# Designing a minibinder for a pyridoxamine 5'-phosphate oxidase family protein

The target is a pyridoxamine 5'-phosphate oxidase family protein from Actinomycetota.

Target sequence: MLGMMSIAVGLAALAERIDEFGPIAYLVSVSSEGSPHVVSVRTSWEDGRVVVGAGRQTLANAEARPDVTLLWSAPPGSGYCLIVDGTARLLPDAAEPTLGIDPTTGVLHRTPEGDPAEPSCIKLLSPS

Starting binder: SEEESESERSFAFALSMKLLNHFEKAGRSDEVVRAMRKRGIDPNSPDFWVELLPVLVELSSGDN

All structures and binding outcomes here are computed estimates, and none has been measured.

## The rim of the interface

The starting binder serves as the working design. Its E24, in helix 1, grazes target L124, and W49, in helix 3, rests on target C121. What do E24W and W49I do together?

Prediction: This mutant is predicted to diminish binding greatly and has no reliable pose. Such sparse contacts do not explain so large a loss.

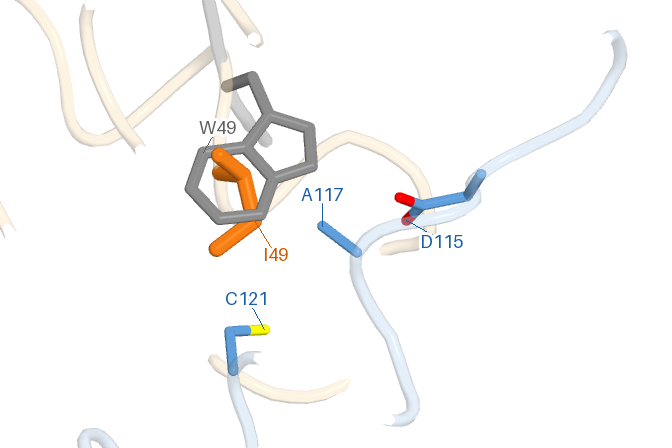
Binder change W49I, overlaid on the earlier pose near target D115, A117 and C121, with the old side chain gray, the new one orange and target residues blue. In every panel, a dashed line is a polar contact in that particular model; the description keeps to bonds found in a majority of the models.

Binder S7 brushes target A74 and S78, while W49 lies against target C121. How does S7N with W49Y compare?

Prediction: Binding is expected to stay about the same, so neither change is kept. N7 meets target A74 and hydrogen-bonds to the G79 backbone, but Y49 has no lasting contact and binder F48 leaves target L125. Gains and losses may cancel.

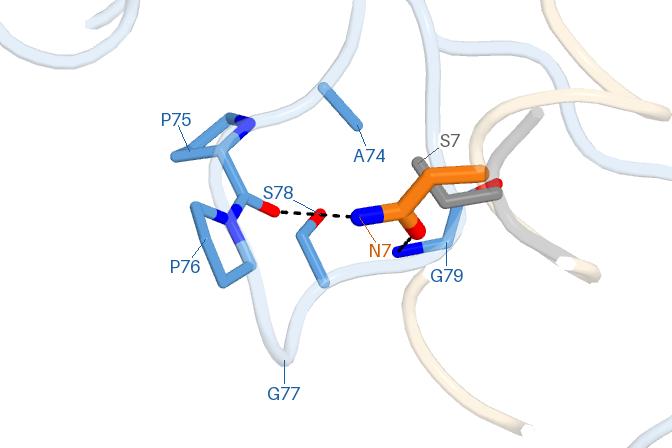
Binder change S7N beside target residues A74 through G79.

## Helix 1 and the target's strands

Binder L19 sits against target V28, P36 and V38, and H22 against target V30 and P36. What follows from L19A and H22Q?

Prediction: The pair is predicted to diminish binding sharply, leaving the pose uncertain. Alanine probably covers too little of this nonpolar patch, and polar glutamine may suit it poorly.

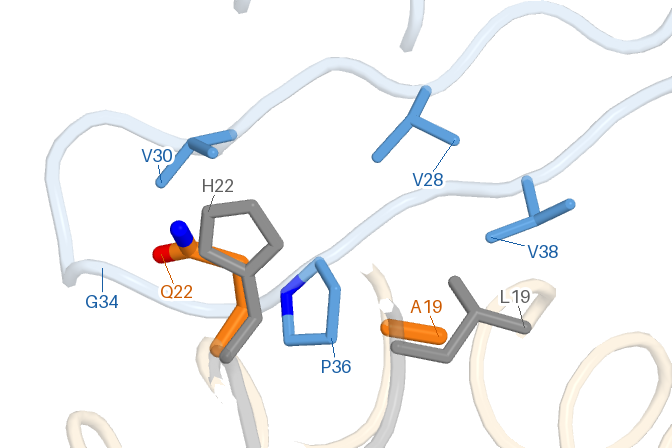
Binder changes L19A and H22Q near target V28, V30, P36 and V38.

Binder F11 nestles among target Y26, L71, W72 and S73, and L19 covers target V28, P36 and V38. What if they change by F11S and L19T?

Prediction: These changes are predicted to diminish binding greatly, and no dependable pose emerges. Both put small hydroxyl-bearing residues in place of large hydrophobic ones, likely burying less nonpolar surface.

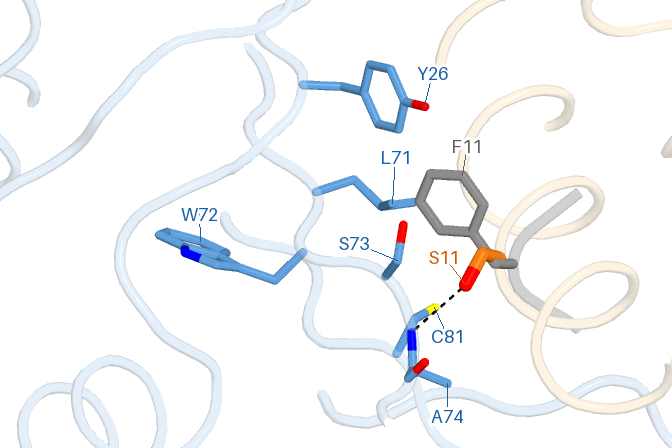
Binder change F11S near target Y26, L71, W72 and S73.

Binder S10 hydrogen-bonds to the target's T111 backbone, and S60, in helix 3, touches target P36 and H37. What is the effect of S10T with S60A?

Prediction: The mutant is predicted to boost binding and becomes the working design. T10 hydrogen-bonds to the target's G79 backbone instead and fits against C81, H109 and R110. A60 retains only P36, and binder F48 loses target L125. Threonine plausibly helps by adding a methyl group while keeping a hydroxyl, though S60A may contribute.

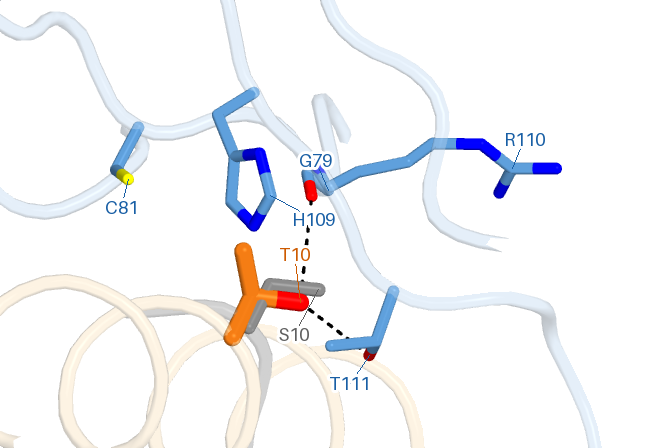
Binder change S10T among target G79, C81, H109, R110 and T111.

Binder L15 lies on target Y26 and L71. K18 touches target V28 and T69, hydrogen-bonds to T69 and forms a salt bridge with D85. How do L15Q and K18N fare?

Prediction: Together they are predicted to diminish binding severely, with no trustworthy pose. Glutamine brings an amide to a hydrophobic spot, and asparagine lacks lysine's reach and charge; either could be responsible.

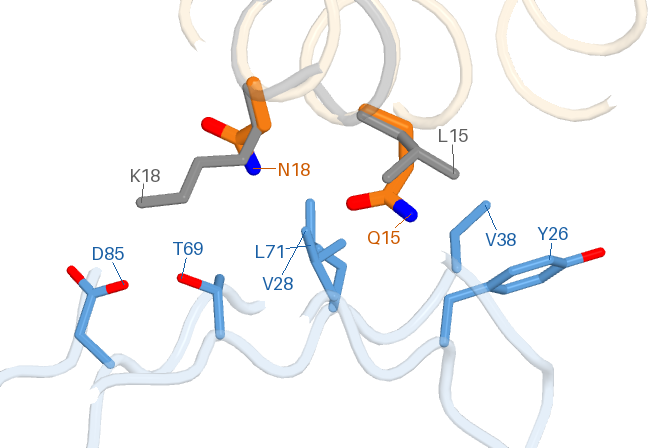
Binder changes L15Q and K18N, overlaid on the earlier pose near target Y26, T69, L71 and D85.

Binder L20 has no persistent target contact, whereas F23 leans on target P36. What comes of L20I and F23E?

Prediction: This combination is predicted to diminish binding. I20 stays off the target, E23 still touches P36, and binder A26 gains target G34. Aromatic rings stack well on proline, so glutamate may be a poorer partner despite keeping the contact.

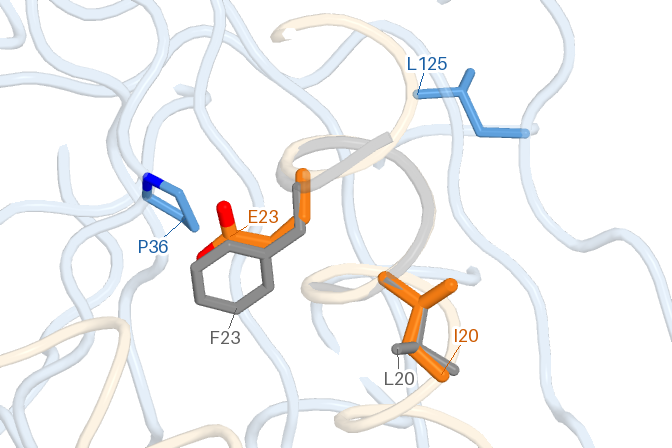
Binder changes L20I and F23E with target P36 and L125.

## The N-terminal half of helix 1

Binder E6 lies near the similarly charged target E113, and A14 lightly touches target L71, C81, I83 and H109. What happens with E6Y and A14L?

Prediction: The mutant is predicted to diminish binding, and its pose is uncertain. Removing a repulsive charge would ordinarily help, so leucine may be crowding the space around position 14, although tyrosine could also fit badly.

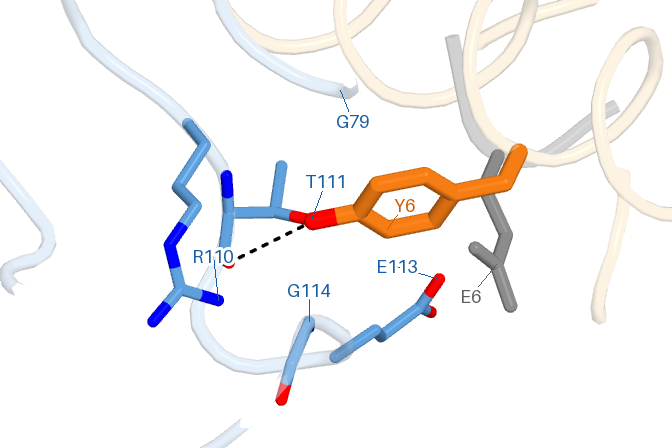
Binder change E6Y near target R110, T111 and E113.

Binder F11 contacts target Y26, L71, W72 and S73, and L19 contacts target V28, P36 and V38. How does the interface respond to F11E and L19Y?

Prediction: The two are predicted to diminish binding greatly, and no reliable pose is found. Glutamate would put a charge in largely nonpolar surroundings, and tyrosine's rigid ring may be too broad for position 19.

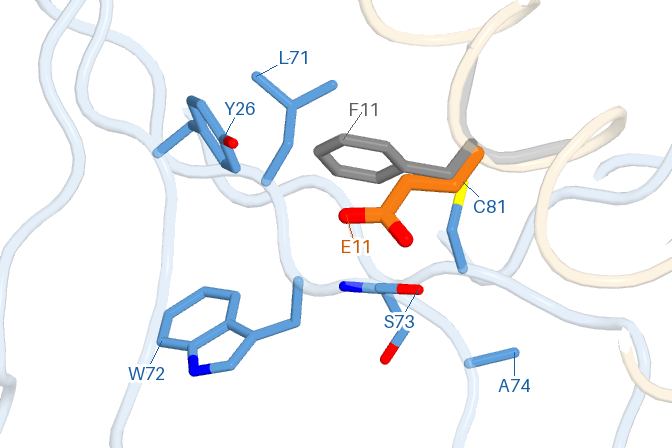
Binder change F11E, overlaid on the earlier pose near target Y26, L71, W72 and S73.

With binder F11 against target Y26, L71, W72 and S73, and A14 just reaching target L71, C81, I83 and H109, what do F11A and A14L do?

Prediction: This mutant is predicted to diminish binding steeply and lacks a credible pose. Added bulk at position 14 apparently cannot replace the ring at 11, and may itself clash.

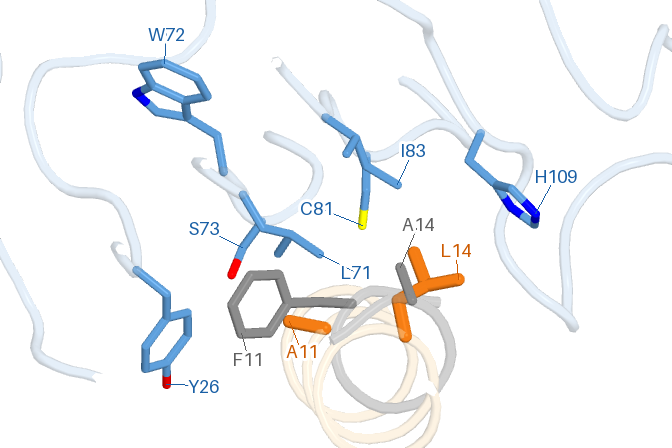
Binder changes F11A and A14L near target Y26, L71, C81, I83 and H109.

## Along helix 1 and the neighboring helices

Binder H22 rests on target V30 and P36, while F48, in helix 3, makes no regular target contact. What results from H22K and F48M?

Prediction: The changes are predicted to diminish binding. K22 touches target V28, V30 and P36, and M48 stays clear. Binder T10 gains a hydrogen bond to the target's T111 backbone and A60 reaches H37, but L19 loses P36. Lysine's charge may be unwelcome on this nonpolar patch, or F48M may disturb the binder's own packing.

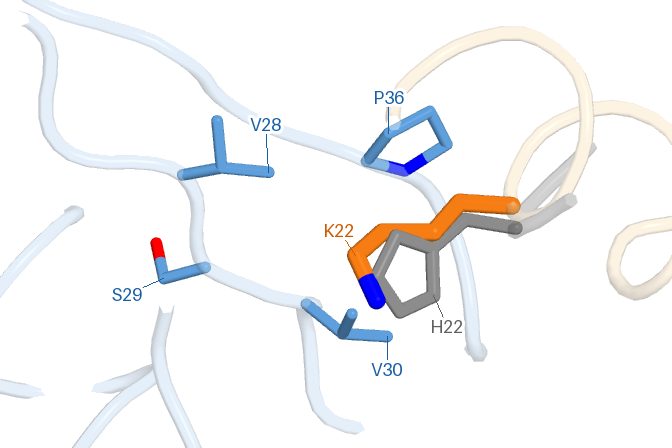
Binder change H22K near target V28, S29, V30 and P36.

Binder K18 meets target V28, hydrogen-bonds to T69 and pairs with D85, while binder A26 skims target G34. What about K18G with A26S?

Prediction: The pair is predicted to diminish binding greatly, leaving no dependable pose. Glycine removes the salt bridge and tends to destabilize helices, making it the likelier cause.

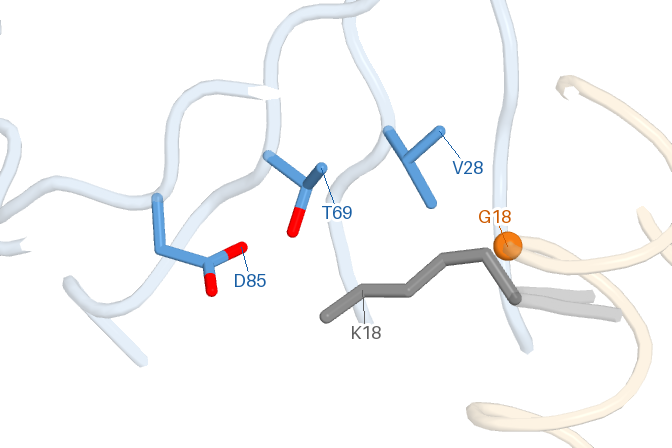
Binder change K18G near target V28, T69 and D85.

Binder F13 lies against target H109 and T111, and L19 against target V28, P36 and V38. How does a mutant with F13Q and L19M compare?

Prediction: It is predicted to boost binding and becomes the working design. Q13 hydrogen-bonds to target H109 and still touches T111, while M19 covers P36 and V38. The pose shifts: binder S7 and T10 hydrogen-bond to the backbones of target S78 and T111, respectively, and A14 settles on I83. Binder L15 loses target Y26, and V57 loses V38. Glutamine may suit its polar neighbors, and methionine offers flexible hydrophobic bulk, but their contributions cannot be separated.

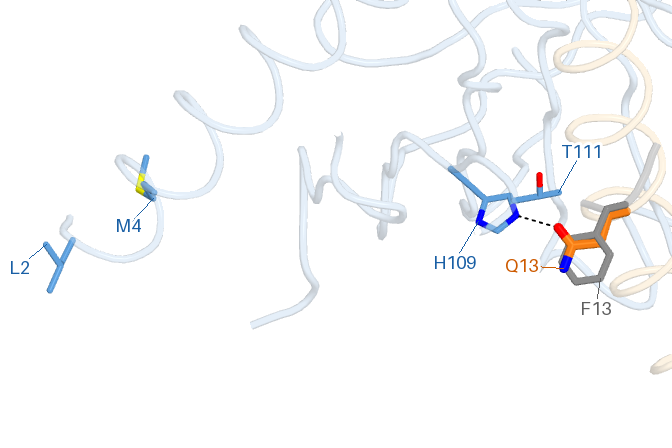
Binder change F13Q near target H109 and T111.

Binder A26 sits against target G34, and binder R28, in helix 2, hydrogen-bonds to target S35. What do A26Y and R28V bring?

Prediction: They are predicted to diminish binding sharply, with the pose unresolved. Tyrosine may not fit so close to the target's backbone, and valine's side chain cannot hydrogen-bond.

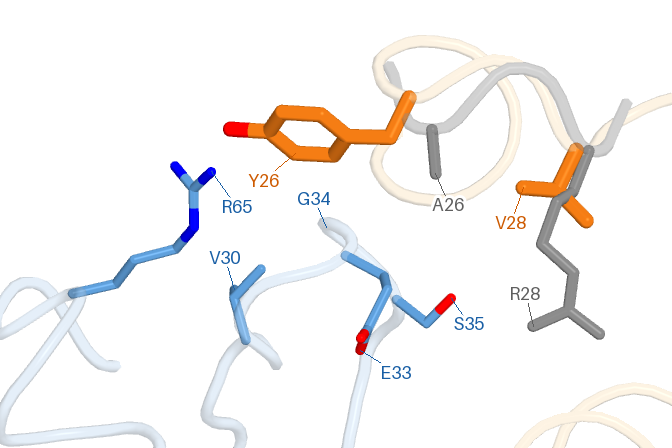
Binder changes A26Y and R28V, overlaid on the earlier pose near target E33, G34 and S35.

Binder A14 now touches target I83, while K18 rests on target T69 and forms a salt bridge with D85. What is the outcome of A14V and K18W?

Prediction: This mutant is predicted to diminish binding greatly and yields no reliable pose. Tryptophan gives up the charge pairing, and valine, like leucine, may be too large for position 14.

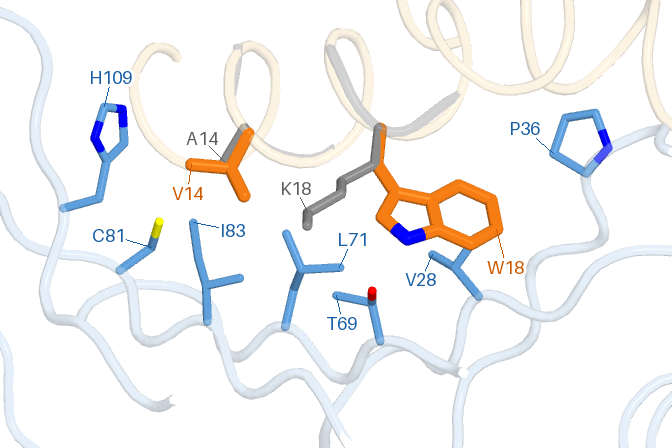
Binder changes A14V and K18W, overlaid on the earlier pose near target T69, L71 and I83.

Binder H22 contacts target V30 and P36, and F23 also lies on P36. What happens with H22I and F23Y?

Prediction: The pair is predicted to boost binding greatly and becomes the working design. Both new residues keep the old contacts and add target S35. Binder R28 moves its hydrogen bond from target S35 to the E33 backbone, while F11 loses target L71 and W72. Isoleucine probably matches the nonpolar patch better than histidine, glutamine or lysine, and tyrosine preserves a ring against proline, though neither change is tested alone.

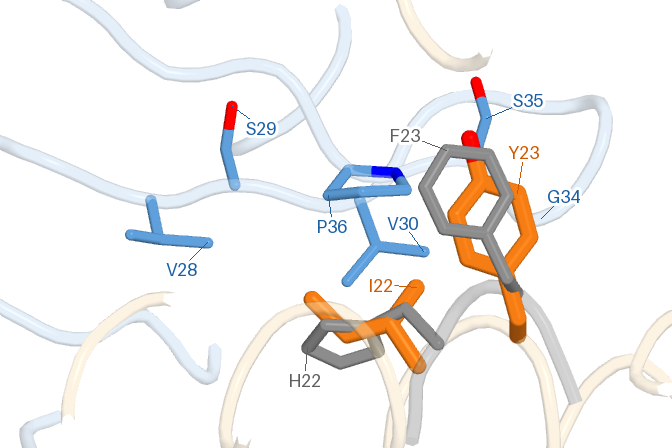
Binder changes H22I and F23Y near target V30, G34, S35 and P36.

## What the target wants from a binder

The best design carries S10T, F13Q, L19M, H22I, F23Y and S60A. It has a confidently modelled interface and is predicted to bind far better than the starting binder.

Final binder: SEEESESERTFAQALSMKMLNIYEKAGRSDEVVRAMRKRGIDPNSPDFWVELLPVLVELASGDN

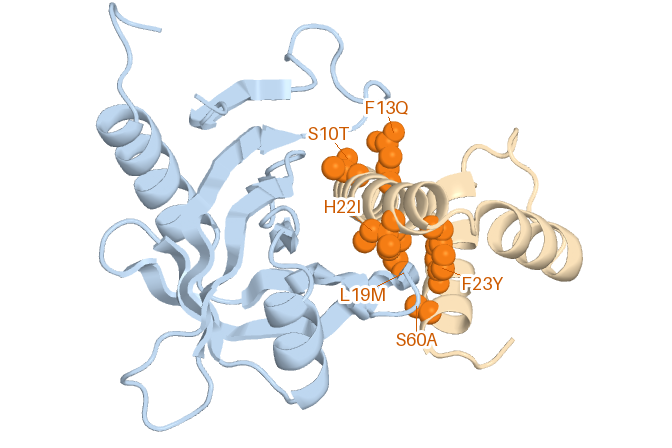
The final complex, with the target pale blue, the binder pale orange and side chains that differ from the start shown as orange spheres.

Helix 1 carries most of the interface. Because every mutant pairs two changes, preferences at single positions remain inferences.

The predictions favor hydrophobic binder residues along the target's strands: F11 by target Y26 and S73, L15 on V38 and L71, flexible M19 on P36 and V38, and I22 and aromatic Y23 around S35 and P36. They also favor binder K18 opposite target D85, and small alanines at binder positions 14 and 26, facing target I83 and G34.

At the edges, the favored design uses polar side chains. Binder T10 and Q13 engage target H109 and T111, while S7 and R28 hydrogen-bond to the target's backbone. Binder E6 and R9 form salt bridges with target R110 and E113, respectively.

The predictions argue against small or polar replacements at binder positions 11, 15 and 19, tyrosine at 19, charge at 22 or 23, and extra bulk at 14 or 26. They also disfavor giving up the lysine at 18 or the arginine at 28.